Mutation rounds on an antibody Fv against a DUF732 protein

The target was a DUF732 domain-containing protein from Mycobacteriaceae.

Target sequence: MAVSLGVLTGAQPAWADMTQEDYKFLTTLESIGWTIHDPAVLISQGHMVCNEGLAHGVSWLEMRSTLMGYGYSRDDASLLIHNAVLAYCPTYSHVSDEIYEDLMGGGR

Starting Fv, with heavy chain (HC) and light chain (LC) each numbered sequentially: VH: EVQLQQSGAELVRPGALVKLSCKASGFDLTIYQMHWVKQRPEQGLELIGWIRPKRGRIIYDPKFQDKASITADTSSNTAYLQLSSLTSEDTAVYYCARSFSGNPAYWGQGTTLTVSS VL: DIKMTQSPSSMSASLGESVTITCKASRDGGNWRSWYQQKPWKSPKTLIYYLSNLFDGVPSRFSGSGSGQDYSLTISSLESDDTATYYCLQVYRYLATFGSGTKLELK

A model of the two together, with the target as the first chain:
Amino acid sequence: MAVSLGVLTGAQPAWADMTQEDYKFLTTLESIGWTIHDPAVLISQGHMVCNEGLAHGVSWLEMRSTLMGYGYSRDDASLLIHNAVLAYCPTYSHVSDEIYEDLMGGGR
Amino acid sequence: EVQLQQSGAELVRPGALVKLSCKASGFDLTIYQMHWVKQRPEQGLELIGWIRPKRGRIIYDPKFQDKASITADTSSNTAYLQLSSLTSEDTAVYYCARSFSGNPAYWGQGTTLTVSS
Amino acid sequence: DIKMTQSPSSMSASLGESVTITCKASRDGGNWRSWYQQKPWKSPKTLIYYLSNLFDGVPSRFSGSGSGQDYSLTISSLESDDTATYYCLQVYRYLATFGSGTKLELK
Repeated sequence: MAVSLGVLTGAQPAWADMTQEDYKFLTTLESIGWTIHDPAVLISQGHMVCNEGLAHGVSWLEMRSTLMGYGYSRDDASLLIHNAVLAYCPTYSHVSDEIYEDLMGGGR
Repeated sequence: EVQLQQSGAELVRPGALVKLSCKASGFDLTIYQMHWVKQRPEQGLELIGWIRPKRGRIIYDPKFQDKASITADTSSNTAYLQLSSLTSEDTAVYYCARSFSGNPAYWGQGTTLTVSS
Repeated sequence: DIKMTQSPSSMSASLGESVTITCKASRDGGNWRSWYQQKPWKSPKTLIYYLSNLFDGVPSRFSGSGSGQDYSLTISSLESDDTATYYCLQVYRYLATFGSGTKLELK
């Protein structure tokens, strides 16, 4: 069954030191319909987008390919990157604009 | 620090053409959506359109497609709104805004345009 | 094209109360939804983006929520500085549509 809402709004022992940014990241993903089974893995991937990816000049398209290799769909990988930027590295917010345009604009 | 400085107030006659400017500082405007928004007291806020210069993408709300021309000059980090065939309906405050997550977010101070016969 | 219905058009409330302002979109345009505060003679200020995220520097007594066609802004613990007009926004297929605004006055 899906992870309980208590994981996102209440404490779990593994998440005792969750930052405000971590909380924002997870709750935003849940608001768009994600079921979060392992928050620590998702938080780690969110930080990887910023710290190992964008900060080192890796494009969001390359990051998307990497996340898809982990099993994310194309759209879910895109949404993960979008929300990781907003939560953890908002100085790259132009990347979130590009992702938004890609999600909304494609040829239909 | 993100700042948008808009050009000063304009008083113009009907039928004229005006070009309003929005100078960005603290960021490279070419990689963001730069929005233009019209505000008349009775009609609230209306999107005119936006430009993302790096991709060459310009989007207009259909209501403004024959009224407005949005451009940017990358060398001066400035966005422009040109309004043509001015009428009293164009009397408004015009805002520029830089996007955040696809939404207008960082706002300029506004430029008052008065079209008076 | 999305049409937005924002309600109420105006309201009065007391210091310390909570108020909720509602927007209804003519279709479910997704979570690219924002809220703005505007005081007379001033530019809009961004409060909320992507449905429920607080913009930088915005106090946590502001919150956004919603799903489907309906979404809302809640302001808890009202302060006199909250006297302003509030606008919702829905972005859909590259275009933004603003609500008509809600004037909030503190008694």

All structures and outcomes here were predicted rather than measured, and real binding may differ.

1. HC Y32F + LC N31L on the target: probable impairment, by prediction. The mutations removed a hydroxyl from CDR-H1 and an amide from CDR-L1, making both loops more hydrophobic. Neither the starting design nor the variant could be placed reliably on the target, so contacts offered no explanation.

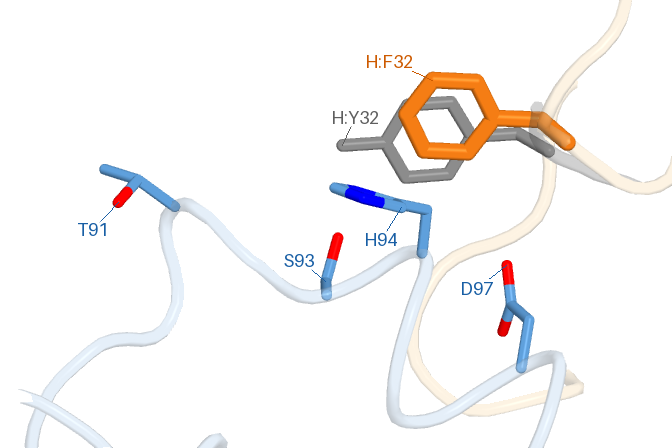
HC Y32F, with the old side chain in gray, the new one in orange, and target Thr91, Ser93, His94 and Asp97 in blue. Only one of the repeated predictions is pictured each time, with dashes for its possible hydrogen bonds; some don't hold up in repeat predictions, and the text doesn't count them.

2. When HC Y32Q + HC S101V was modeled, the complex was destabilized relative to the start. A flexible amide replaced the CDR-H1 ring, and a branched hydrocarbon replaced a small polar side chain in CDR-H3. The binding geometry remained uncertain, and either mutation could have been responsible.

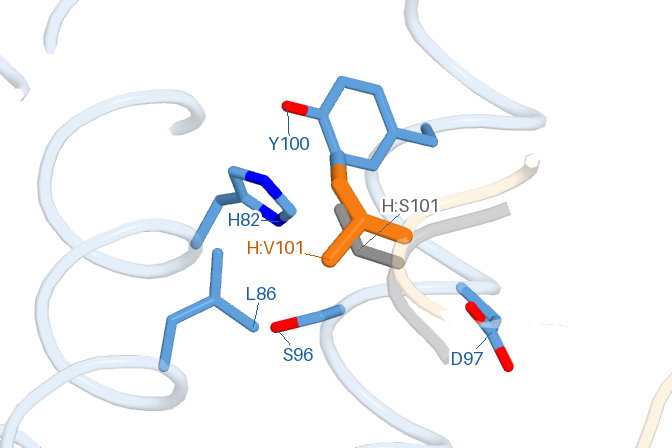
HC S101V with target His82, Leu86, Asp97 and Tyr100.

3. The HC Q33R + LC R93K variant was predicted to be a worse binder than the running best. It added positive charge to CDR-H1 and exchanged one basic residue for another in CDR-L3. With no dependable placement, the loss could not be tied to any target residue.

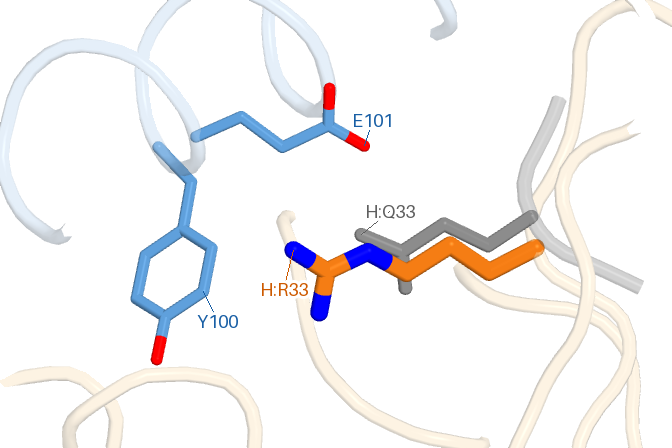
HC Q33R with target Tyr100 and Glu101.

4. Relative to the running best, HC F100L + LC Y50L seemed to leave modeled complex formation unaffected. Leucine preserved hydrophobic character at these CDR-H3 and CDR-L2 sites while removing their rings. A tie between two poorly placed designs said little about either ring, and the starting design was retained.

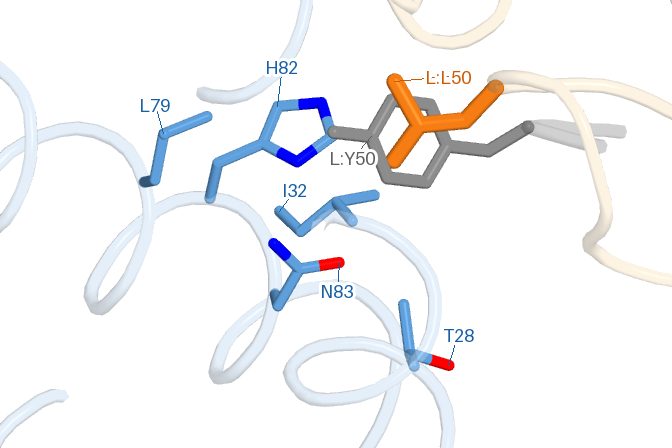
LC Y50L with target Thr28, Ile32, His82 and Asn83.

5. As for HC R98M + LC Y50W, the binder ended up binding worse in the prediction. The base of CDR-H3 lost a positive charge and CDR-L2 gained a larger ring. No trustworthy interface emerged to show which mattered.

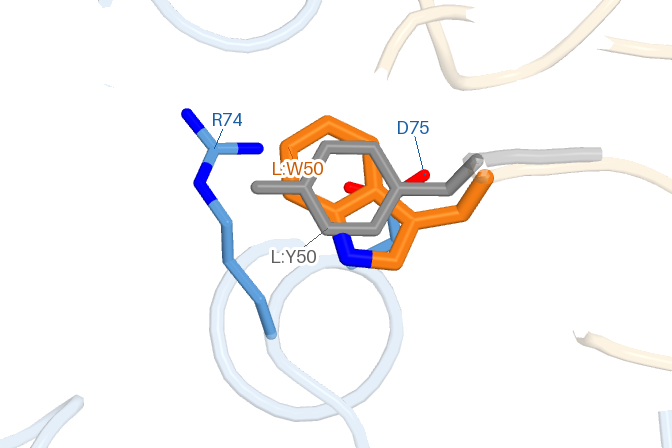
LC Y50W with target Arg74 and Asp75, the old binder superimposed on the new pose.

6. LC Y50W + LC R93Y on the target: a predicted impairment. This time the tryptophan accompanied an aromatic replacement for the CDR-L3 arginine, and the geometry was still unresolved. Two losses involving LC Trp50 hinted that its bulk was unwelcome, although it was never tested alone.

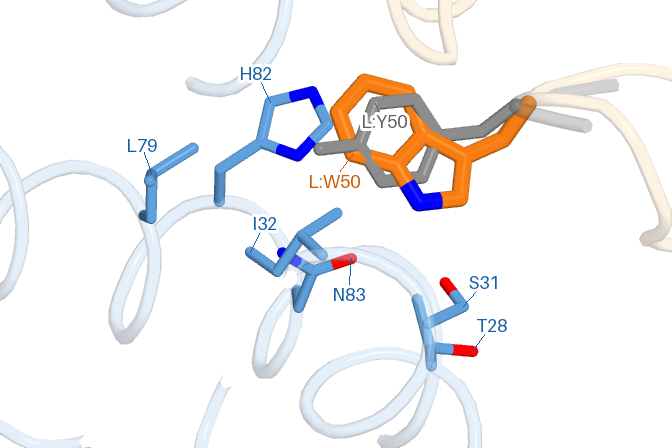
LC Y50W with target Thr28, Ile32, Leu79, His82 and Asn83.

7. When HC Y32T + HC R52K was modeled, the complex was destabilized. CDR-H1 lost its ring, and CDR-H2 kept its charge but lost arginine's broad hydrogen-bonding group. Contacts again could not be assigned. All three replacements of HC Tyr32 had fared worse, suggesting a preference for tyrosine, though each had a companion mutation.

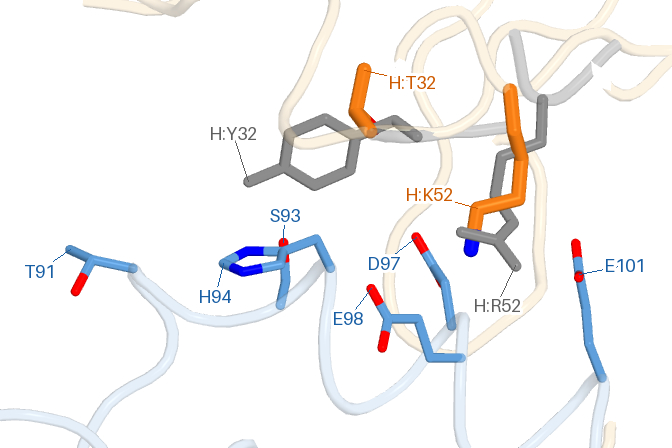
HC Y32T + HC R52K with target Thr91, His94, Asp97, Glu98 and Glu101.

8. The HC R57K + HC G102S variant was a better predicted binder than the running best, and it settled into a credible position on the target. In CDR-H3, HC Ser102 made a backbone hydrogen bond to target Asp97 and lay against target Tyr100, both helical residues. In CDR-H2, HC Lys57 only grazed target Glu101. Serine may have restrained the loop while remaining small enough to fit against the helix, but the mutations were not separated. Both were carried forward.

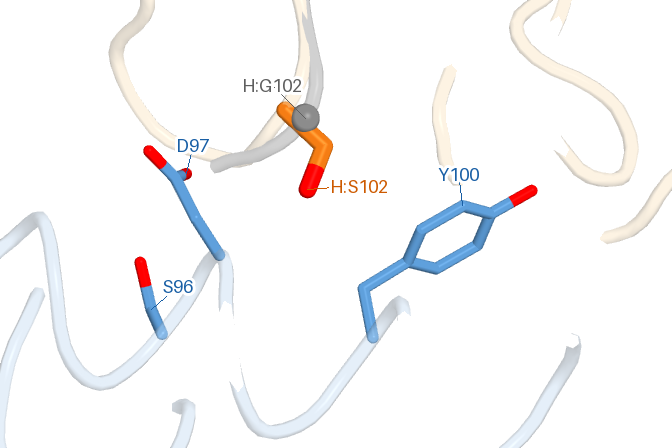
HC G102S with target Ser96, Asp97 and Tyr100.

9. Relative to the running best, HC R52I + LC Y94G seemed to strongly disfavor complex formation in the model. HC Arg52 had formed salt bridges with target Glu98 and Glu101, while LC Tyr94 had rested against target Glu101 and Gly105. Isoleucine could not pair with those acids, and glycine offered no side chain for packing. Either loss might explain why the variant no longer docked convincingly.

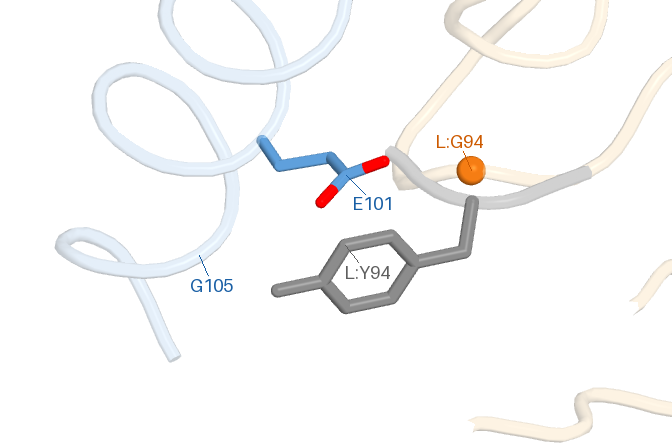
LC Y94G with target Glu101 and Gly105, the variant superimposed on the earlier design's pose.

10. As for LC R93F + LC Y94L, predicted binding ended up far worse, with no reliable placement. LC Arg93 had made a backbone hydrogen bond to target Tyr100, beside the packing of LC Tyr94. Such a bond need not depend on the side chain, so the two hydrophobic replacements may instead have reshaped CDR-L3 or been poorly suited to the charged target Glu101 nearby.

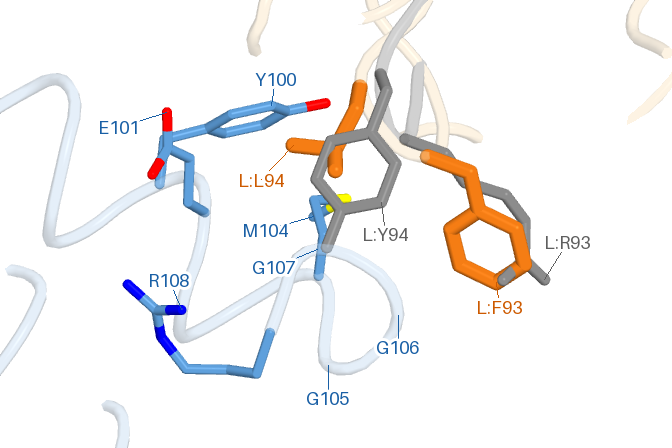
LC R93F + LC Y94L with target Tyr100, Glu101, Met104 and Gly105.

11. HC S101W + LC Y49F on the target: a large predicted impairment. HC Ser101 and the framework residue LC Tyr49 had both touched target Leu86, and the tyrosine had hydrogen-bonded to target Lys24. Tryptophan may have crowded this shared site, while phenylalanine lacked a hydroxyl for the lysine. The variant had no well-defined binding mode.

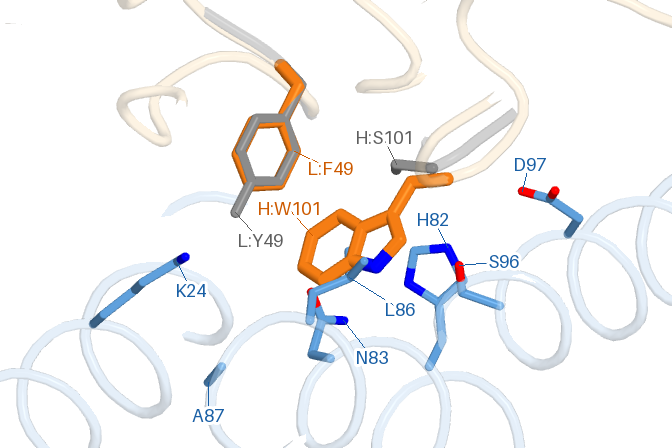
HC S101W + LC Y49F with target Lys24, His82, Leu86 and Asp97, the variant superimposed on the earlier design's pose.

12. When HC N103G + LC L95P was modeled, the complex was stabilized. Neither position touched the target consistently, before or after. Elsewhere, HC Arg52 gained packing against target Glu101, LC Trp32 reached target Met104, and LC Val91 took over from LC Arg93 in making a backbone hydrogen bond to target Tyr100. LC Tyr94 lost its packing against target Glu101. Glycine's backbone freedom and proline's rigidity may have reseated the two CDR3 loops, an indirect benefit that could not be assigned to either alone. This variant became the running best.

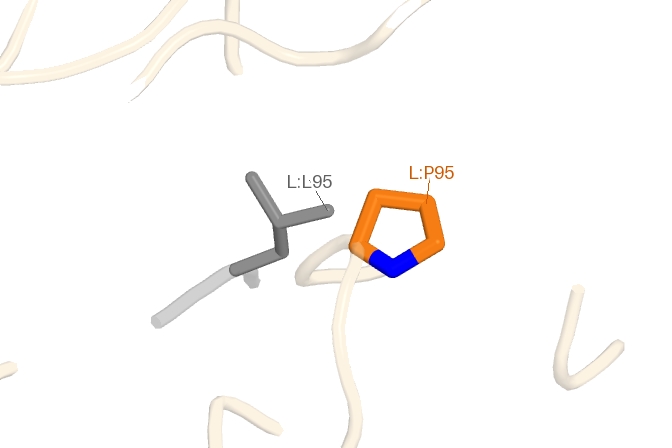
LC L95P, the old binder superimposed on the new pose, with no target residue near enough to draw.

13. The HC S102G + LC N53I variant was predicted to be a far worse binder than the running best. HC Gly102 kept the backbone hydrogen bond to target Asp97 but lost serine's additional bond to it and the packing against target Tyr100. LC Ile53 still touched target Lys24 and reached Leu86, but gave up asparagine's packing and hydrogen bond with target Thr28. New bonds from HC Ser101 to target Asp97 and from LC Asn31 to target Ser31 came with packing losses at HC Gln33, LC Trp32 and LC Leu51. The result suggested that one or both original polar side chains helped seat the Fv.

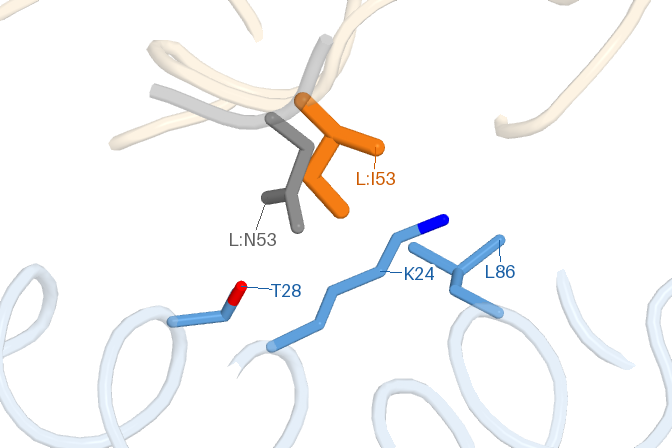
LC N53I with target Lys24, Thr28 and Leu86.

14. Relative to the running best, HC F100E + HC S101E was computed to strongly disfavor complex formation, leaving the orientation uncertain. HC Phe100 had covered target Leu86, Pro90 and Ser93, while HC Ser101 had touched target Leu86 and hydrogen-bonded to target His82. Two carboxylates were probably costly to bury on this largely nonpolar patch, and target Asp97 may also have repelled them.

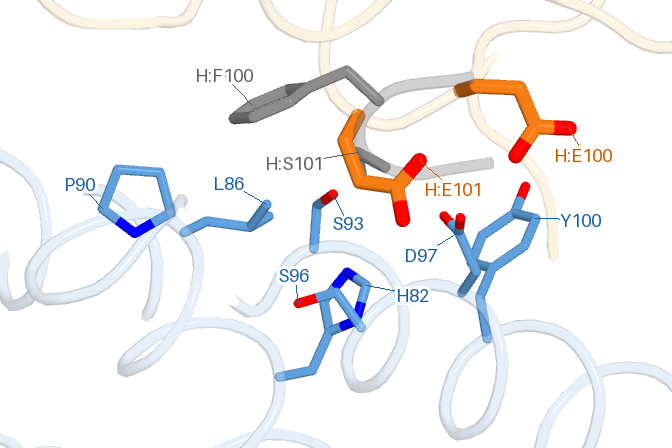
HC F100E + HC S101E with target His82, Leu86, Pro90, Ser93 and Asp97.

15. As for HC S102I + LC V91F, the binder ended up with far worse expected binding and no settled position. HC Ser102 and LC Val91 had both packed against target Tyr100, and both replacements were bulkier, so crowding was plausible. Isoleucine also lacked a hydroxyl for target Asp97. Together with the glycine variants, this pointed toward a small polar side chain at HC position 102.

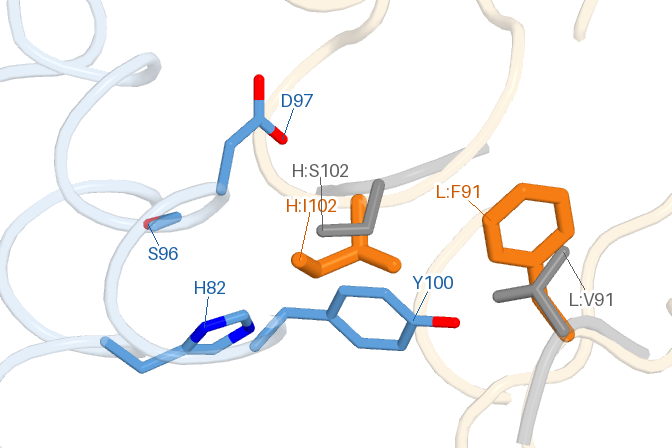
HC S102I + LC V91F with target His82, Asp97 and Tyr100, the variant superimposed on the earlier design's pose.

16. HC W50L + LC L51H on the target: a large impairment in the prediction. HC Trp50 had lain against target Glu101, whereas the smaller leucine made no lasting contact. LC His51 kept leucine's packing against target Ser31 and added a hydrogen bond, and LC Asn31 bonded to the same serine. LC Tyr50 traded target Ile32 for Leu86, HC Phe100 lost target Leu86, and the LC Asn53 hydrogen bond moved from target Thr28 to Lys24. The new polar contacts apparently could not offset the disturbed aromatic packing.

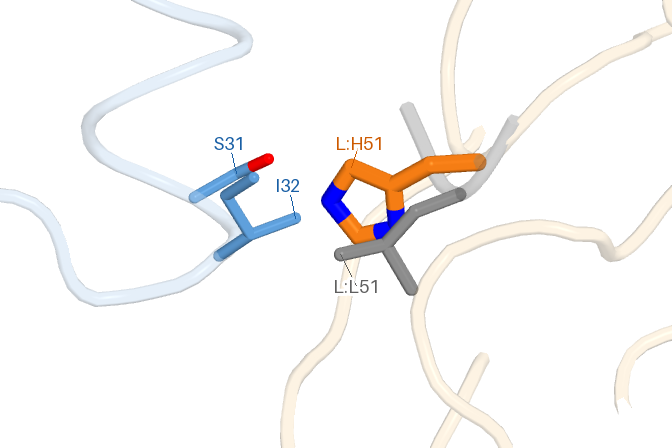
LC L51H with target Ser31 and Ile32.

17. When HC R55K + LC N31F was modeled, the complex was stabilized. LC Phe31 met target Ile32 as asparagine had, but offered a larger nonpolar face, and neighboring LC Trp32 gained a hydrogen bond to target His82. HC Lys55 just brushed target Glu98, where arginine had made no persistent contact. A better hydrophobic match was plausible but unproven, since the mutations came together and leucine at LC position 31 had been part of a losing pair in round 1. Both mutations were kept.

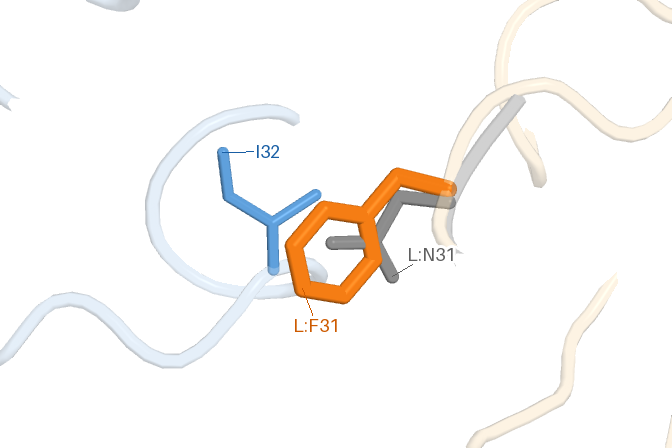
LC N31F with target Ile32.

The round 17 variant was the best overall, carrying HC R55K + HC R57K + HC G102S + HC N103G + LC N31F + LC L95P. It was predicted to bind far better than the start, with moderate confidence in its interface.

Final sequence: VH: EVQLQQSGAELVRPGALVKLSCKASGFDLTIYQMHWVKQRPEQGLELIGWIRPKKGKIIYDPKFQDKASITADTSSNTAYLQLSSLTSEDTAVYYCARSFSSGPAYWGQGTTLTVSS VL: DIKMTQSPSSMSASLGESVTITCKASRDGGFWRSWYQQKPWKSPKTLIYYLSNLFDGVPSRFSGSGSGQDYSLTISSLESDDTATYYCLQVYRYPATFGSGTKLELK

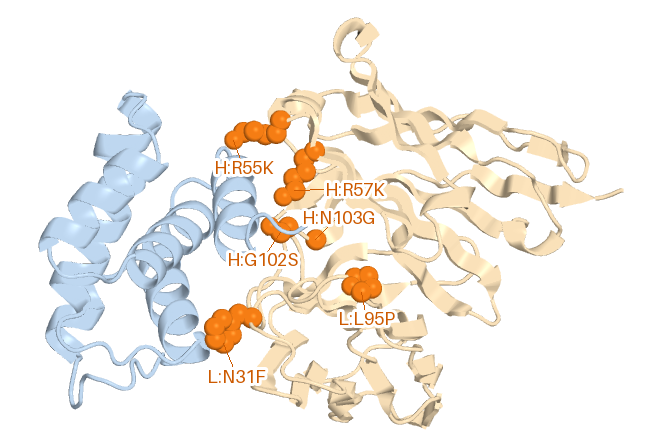
The final complex, with the target in pale blue, the binder in pale orange, and side chains that differ from the start as orange spheres.

On the heavy chain, the predictions favored polar and basic partners for the target's acidic helix. HC Ser99 and Ser102 hydrogen-bonded to target Asp97, while target Glu101 received a salt bridge from HC Arg52, a hydrogen bond from HC Gln33 and packing from HC Trp50. An aromatic HC Phe100 beside a small HC Ser101 suited the patch around target Leu86. HC Tyr32 lay against target His94 and bonded to the backbone of target Thr91.

On the light chain, they favored aromatic packing bordered by hydrogen bonds. LC Phe31 and Tyr50 covered target Ile32, LC Trp32 spanned target Leu79, His82, Tyr100, Leu103 and Met104, and the compact LC Val91 fitted against target Tyr100. LC Tyr49 and Asn53 bonded to target Lys24 and Thr28, respectively. The pairing of HC Gly103 with LC Pro95 appeared to help through loop shape.

Although every mutation was tested in a pair, the predictions argued against bulky residues at HC positions 101 and 102 or LC position 91, and against acids at HC positions 100 and 101. They also disfavored removing the HC Arg52 charge, the rings of HC Trp50 and LC Tyr94, or the polar groups of HC Ser102, LC Tyr49 and LC Asn53.